A β-strand edge offers backbone groups that need hydrogen-bond partners, while the greasy side chains beside it need cover from water, and nearby charges need compatible neighbours. One site on a YbgC/FadM family acyl-CoA thioesterase from the DPANN group poses all these problems to a 66-residue minibinder.

Target: MEIKVNLNKLEFRVRYSHTDHFGVIYYGRYLDWLEAGRTEILRENGISYADYEKRGLFAPVVKLEIEYKKPAKYDEIIVLETRIERIGNSSVEFSYKLYRKGDNALVAGGKTVNVFIKKNGEKARVPDDVRNILED

Starting binder: GPPRRAVGEIPEEAMAPLMELYLELIAEYGASFAEVNRLFLENFDPDSLEATREVVRRRVAEAAAQ

The two are predicted to dock like this:
Amino acid sequence: MEIKVNLNKLEFRVRYSHTDHFGVIYYGRYLDWLEAGRTEILRENGISYADYEKRGLFAPVVKLEIEYKKPAKYDEIIVLETRIERIGNSSVEFSYKLYRKGDNALVAGGKTVNVFIKKNGEKARVPDDVRNILED
Amino acid sequence: GPPRRAVGEIPEEAMAPLMELYLELIAEYGASFAEVNRLFLENFDPDSLEATREVVRRRVAEAAAQ
């Protein structure tokens, strides 16, 4: 039986070096966390971006939306839920939910659209192994 | 702290020159594709693509020096 995974959970502890004067995490750290979520949900399906890149196929984020609800502060544990929402001809839409582990307070929500692109910038079809994640 | 909402979008006509920049920085500094793309989105200025490219070059170079 083949298991298809369209939801991944990661935990991040907010480290002091990643926060501003008020102990609130820097914006760029959220982007790092979202990238980790995309990478791990694909890896759970046996898929590696690194393998695609060796063959000249890339999947940059071309659209990003993040809505912040509450700040994430030093030493809090933030749970990231990453979900594959939709797969188009050349694109994959991911959604994200970030919440504080202890009280499940919603910290942020977001979406990214990644487009598969060749080295020259031309769009390419989403590979079949990625496409099959949402097929039943 | 972080903004209440962040929205970024790379226009389609920018994709070919952007890929050229990304691959150049990867080759020169050994950065990953994901890292360069993230730094671009983090520093994206929709009013000046050239300013964005200069910031990204600097940030990639700084990361590589560490």

The binder lays a strand along target residues V62 to Y68. Its first helix meets target F58, I117 and K119, and its second reaches target L31, P60 and V61. Nothing here is measured; structures and binding outcomes alike are computational predictions. Each candidate is built on, and compared with, the working design, meaning the best so far.

## Candidate 1

By your best estimate, does F33V/R38Y strengthen, weaken or preserve binding?

Result: Weakens it, by this prediction. Binder F33 rests on target F58 and P60, whereas the smaller valine only grazes target E53. Tyrosine at binder position 38 keeps target L31 and hydrogen-bonds to the target's own R38, but gives up D32. Lost nonpolar cover or lost positive charge could be responsible.

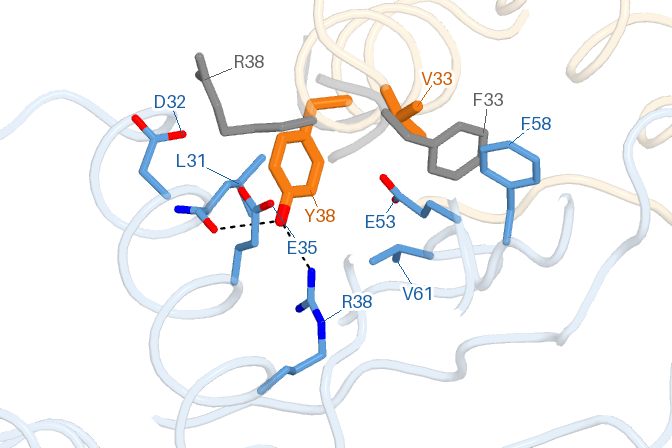
R38Y and F33V near target L31, D32, R38, E53 and F58, with old side chains gray, new ones orange and target residues blue. These views use one predicted model apiece and draw its polar contacts as dashes; only those that persist from model to model count as bonds in the text.

## Candidate 2

What is the effect of G1R/M19F/A34L on binding?

Result: Negative, as modelled. Binder M19 spans target F58, I117, K119 and G121; phenylalanine reaches only P60 and I117, suggesting that a flexible chain fits better. Binder L34 adds target Y49 to its E35 contact, and binder R1 finds no lasting partner.

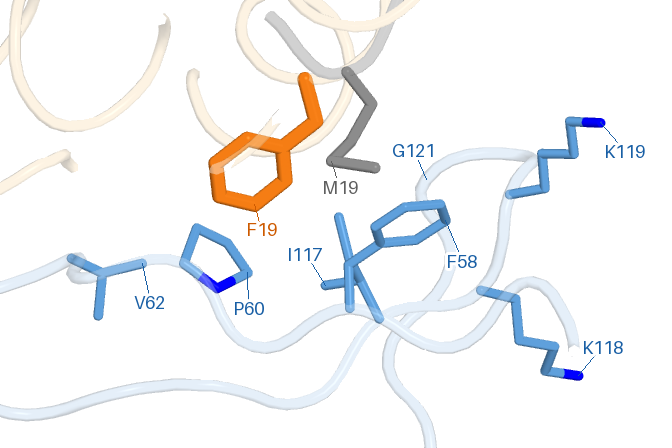
M19F beside target F58, P60, I117, K119 and G121.

## Candidate 3

Is binding gained or reduced with N37T/R38Y?

Result: Reduced, in the prediction. Binder N37 lies against target P60 and V61 and hydrogen-bonds to the V61 backbone. The shorter threonine loses that bond and hardly reaches V61. Binder Y38 again keeps target L31 without D32, so either change may contribute.

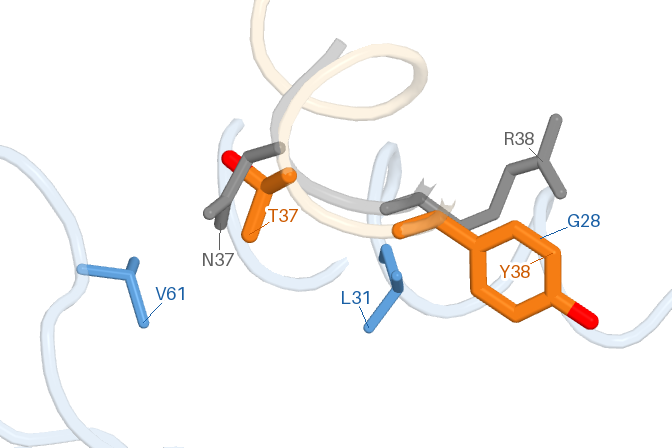
R38Y and N37T near target G28, L31 and V61, with the old binder overlaid on the new pose.

## Candidate 4

Is it correct to say that M19D/E42K outperforms the working design?

Result: No; it is predicted to bind far worse. The binder cannot be placed reliably, so its new contacts are unknown. Aspartate brings charge to where methionine meets target F58 and I117, which is plausibly costly, while lysine reverses a charge beside target G28 and L31.

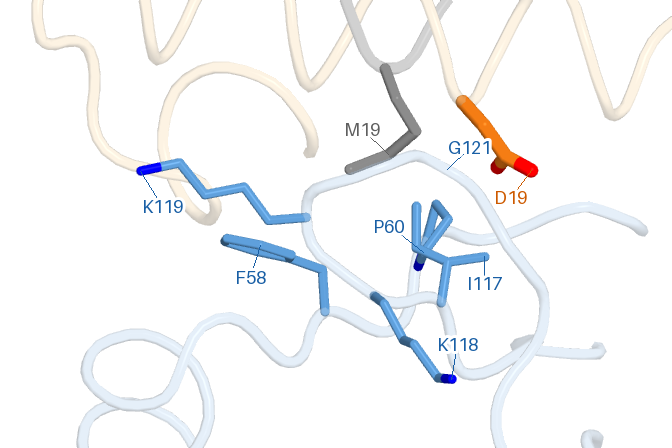
M19D with target F58, I117, K119 and G121.

## Candidate 5

If you tried E9V/I10T, what outcome for binding would you anticipate?

Result: A large predicted decline. Binder E9 touches target K63, and binder I10 both covers target V62 and pairs with its backbone. Neither replacement holds a contact. The binder shifts, losing its R4 backbone bond to target Y68 and its R5 salt bridge to target E65, as though this end of the strand positions the rest.

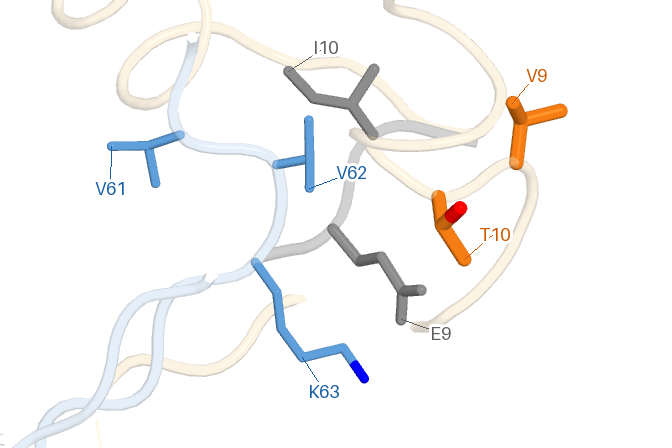
I10T and E9V beside target V61, V62 and K63.

## Candidate 6

Is binding diminished in the L41F/E42R variant?

Result: No, predicted binding is about the same. Phenylalanine extends the contact at binder position 41 from target V61 through L64, while arginine keeps target L31 but drops G28. Elsewhere, binder I10 and L23 lose their packing against target V62 and F58, perhaps offsetting the gains. Neither change is kept.

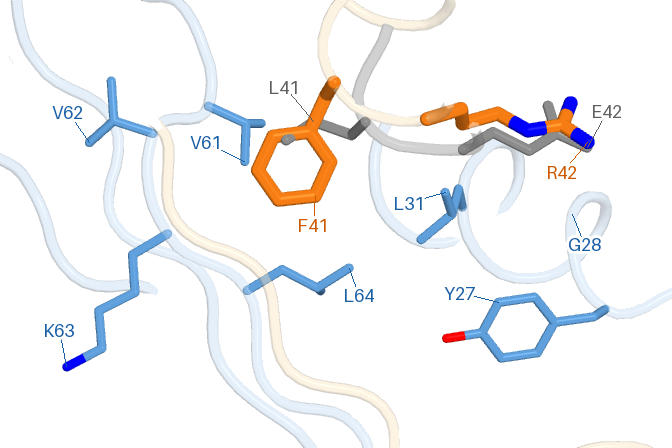
L41F and E42R with target G28, L31 and V61 to L64.

## Candidate 7

Would you estimate that M19Y/N37M strengthens, weakens or preserves binding?

Result: Weakens it greatly, by this prediction. No dependable arrangement of the complex emerges to explain why. Chemically, tyrosine is bulkier and stiffer than the methionine beside target F58, and binder M37 lacks the amide that bonds to target V61.

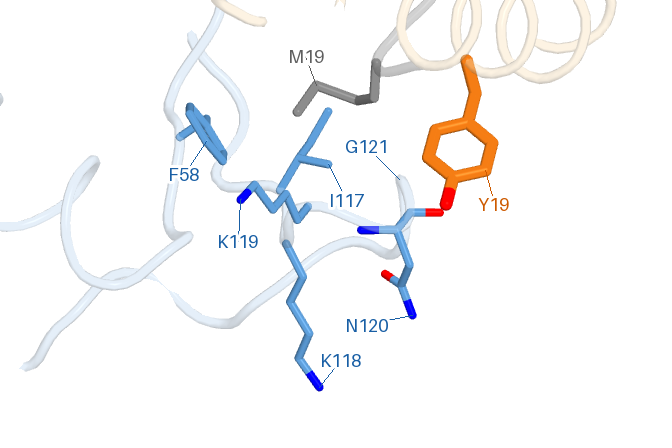
M19Y beside target F58 and I117 to G121.

## Candidate 8

What is the effect of P2L/R4L/N37T on binding?

Result: Negative, as computed. Binder P2 nestles against target V24, Y30 and Y68, but leucine merely brushes Y68. Binder L4 loses the backbone bond to target Y68, and binder T37 touches target P60 without bonding to V61. Separate regions loosen together, so the cause is not isolated.

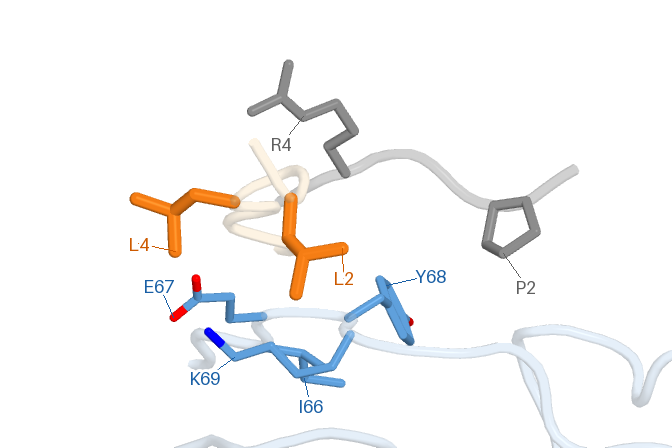
R4L and P2L near target I66 to K69, with the old binder overlaid on the new pose.

## Candidate 9

Is binding gained or reduced with M19H/F33G/R38K?

Result: Reduced, as modelled. Histidine keeps methionine's partners and adds hydrogen bonds to the backbone of target K119 and G121, while lysine forms a salt bridge with target D32. Glycine trades the ring's contact with target F58 and P60 for a backbone bond to E53, although binder Y22 and I26 now reach that patch. The contacts do not readily explain the decline; perhaps the new polar bonds fail to repay the cost of shedding water.

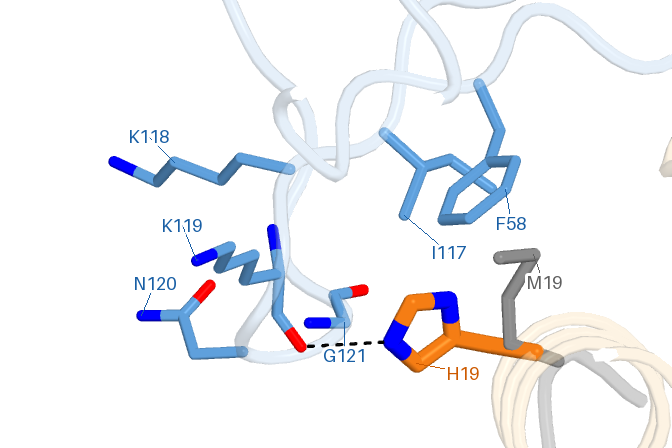
M19H with target F58, I117, K119 and G121.

## Candidate 10

Is it correct that I10W/M15Q/L41V outperforms the working design?

Result: No; its computed binding is far poorer. The original side chains provide nonpolar cover for target V61, V62 and I117. Their replacements are respectively larger, more polar and shorter, which may spoil the fit, but the modelled complex is too uncertain to show it.

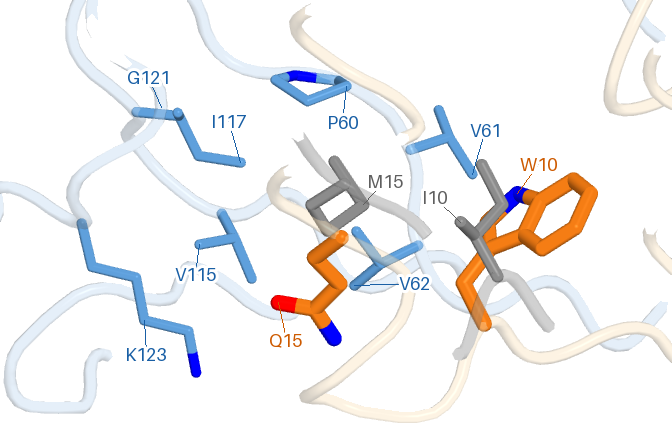
M15Q and I10W near target V61, V62 and I117.

## Candidate 11

What would you anticipate for binding if you tried L23F/F33M?

Result: A predicted improvement. Binder F23 keeps leucine's partners, target F58 and K119, while binder M33 holds F58 and releases P60. Binder L18 now covers target P60, and binder L41 reaches target L64, although some contacts elsewhere lapse. Moving the aromatic ring between helices while keeping both positions nonpolar may improve the fit around target F58. Both changes enter the working design.

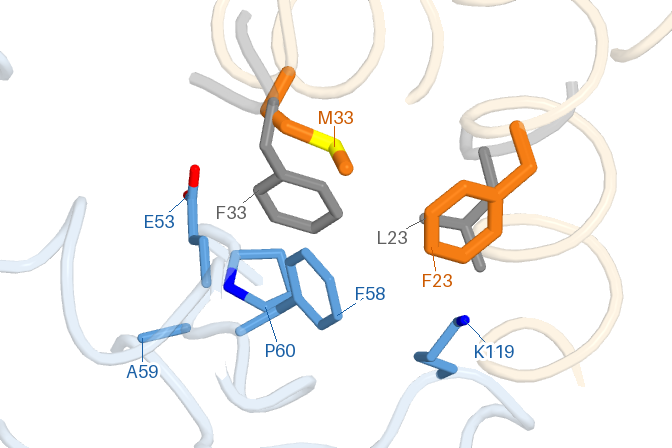
F33M and L23F around target F58, P60 and K119.

## Candidate 12

Is binding diminished in the A6L/E9R/N37S variant?

Result: Yes, predicted binding is greatly diminished. Binder position 6 keeps its backbone bond to target I66, but its side chain moves from target Y27 to L64. Binder position 9 stays marginal. Serine retains target P60 while losing asparagine's contact and hydrogen bond with V61, a plausible source of the drop.

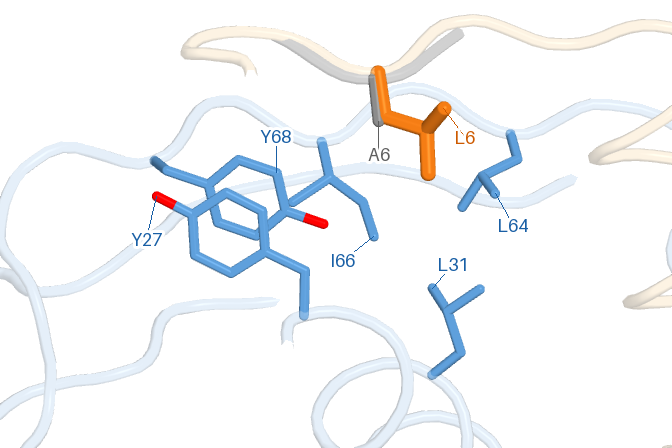
A6L among target Y27, L64, I66 and Y68.

## Candidate 13

By your estimate, does G8W/N37F strengthen, weaken or preserve binding?

Result: Weakens it sharply, by this prediction. Tryptophan preserves glycine's backbone bond to target L64. Phenylalanine cannot supply asparagine's hydrogen bond and only skims target V61. The binder's first helix also loses packing against target P60, K119 and K123, suggesting that the added bulk disturbs its seating.

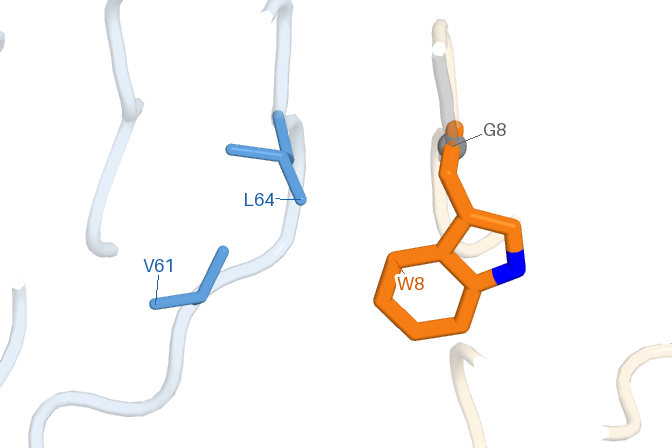
G8W beside target V61 and L64.

## Candidate 14

Briefly, what is the effect of G8R/M15T/N37V on binding?

Result: Strongly negative, as modelled. Binder R8 still pairs with the backbone of target L64, and binder T15 touches target I117 in place of methionine's V62 and G121. Valine loses the bond to target V61 and sits only loosely against P60 and V61. Both shortened side chains may leave the interface underfilled.

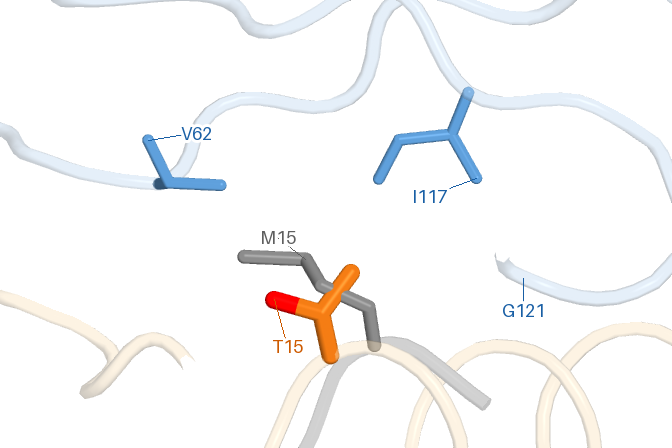
M15T with target V62, I117 and G121.

## Candidate 15

Is binding gained or reduced with A6T/G8V/E42M?

Result: Gained, in the prediction. Threonine keeps alanine's contacts with target Y27 and I66, and also touches and hydrogen-bonds to target Y68. Valine retains the backbone bond to target L64, so binder position 8 need not be glycine. Both are β-branched residues, which generally suit strands. Methionine covers target Y27, G28 and L31, where the working design's glutamate reaches only Y27. Any of these could help, and all are carried forward.

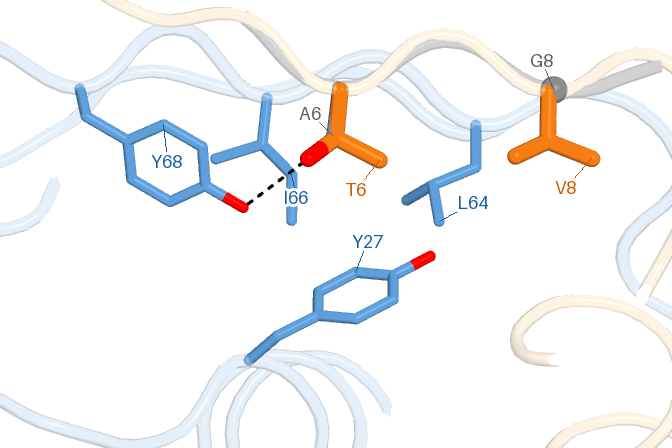
A6T and G8V along target Y27, L64, I66 and Y68.

## Candidate 16

Is it correct to say that V7R/I26R outperforms the working design?

Result: Yes; it is predicted to bind better. Binder V7 simply leans on target E65, whereas arginine adds a salt bridge to it. Binder position 26 has no persistent target contact before or after. The charge pair is the likelier explanation, though it is not tested alone. Both changes join the working design.

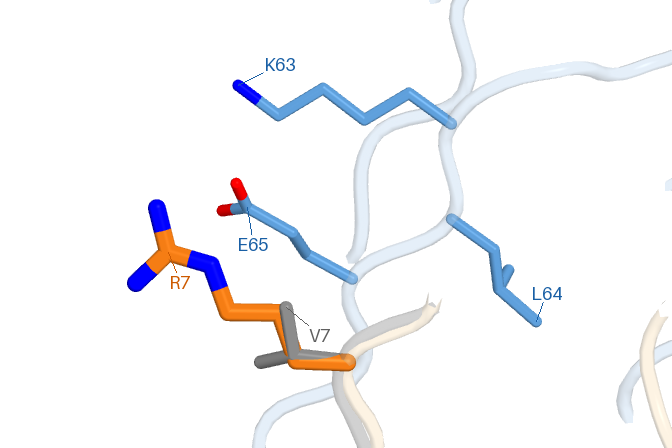
V7R beside target K63, L64 and E65.

## Candidate 17

If you tried R4P/I10R/E12R, what outcome would you anticipate?

Result: A large decline in predicted binding. Proline preserves the contacts with target Y68. Binder R10 keeps the backbone pairing and adds a bond to target V61, but loses isoleucine's packing against target V62. Binder R12 replaces a salt bridge to target K123 with neighbouring positive charges. Repulsion and lost nonpolar cover are both likely costs, and the changes are dropped.

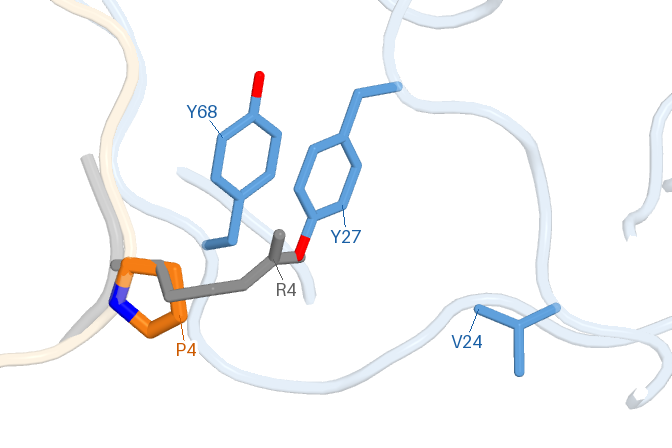
R4P near target V24, Y27 and Y68.

## What the target asks of a binder

The best design overall is candidate 16, which carries A6T/V7R/G8V/L23F/I26R/F33M/E42M. It is predicted to bind far better than the starting binder, and its interface is modelled with confidence.

Final binder: GPPRRTRVEIPEEAMAPLMELYFELRAEYGASMAEVNRLFLMNFDPDSLEATREVVRRRVAEAAAQ

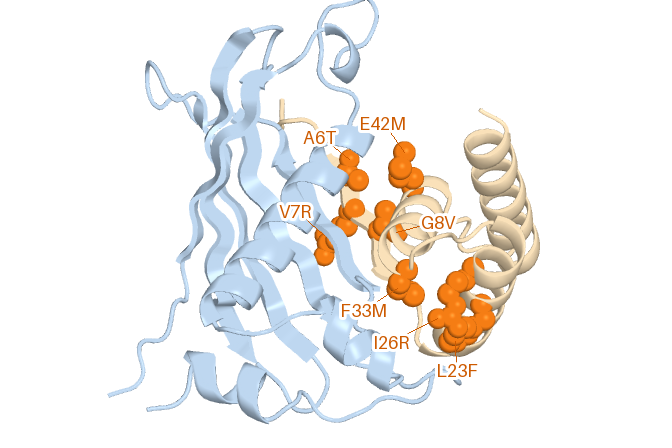
The whole final complex, with the target pale blue, the binder pale orange and side chains that differ from the start as orange spheres.

Because changes always come in groups, preferences at single positions are inferences. The predictions favor a binder strand whose positions 4, 6, 8 and 10 pair with the backbone of target Y68, I66, L64 and V62. Threonine suits binder position 6, valine 8 and isoleucine 10. They also favor complementary charges, with binder R5, R7, E12 and R38 facing target E67, E65, K123 and D32 respectively.

On the helices, the predictions favor substantial nonpolar side chains: binder M15 against target V62; binder L18, M19, F23 and M33 around target F58 and P60; and binder M42 over target Y27 and L31. Binder position 41 appears to accept leucine or phenylalanine. Amid this packing, binder N37 supplies an amide to the backbone of target V61, and every candidate that replaces it fares worse.

The predictions likewise disfavor every candidate that replaces binder I10, M15, M19 or R38, shrinks position 33 to valine or glycine, or sets a positive charge at position 12 against target K123. Added hydrogen bonds look most useful where the nonpolar packing around them is preserved.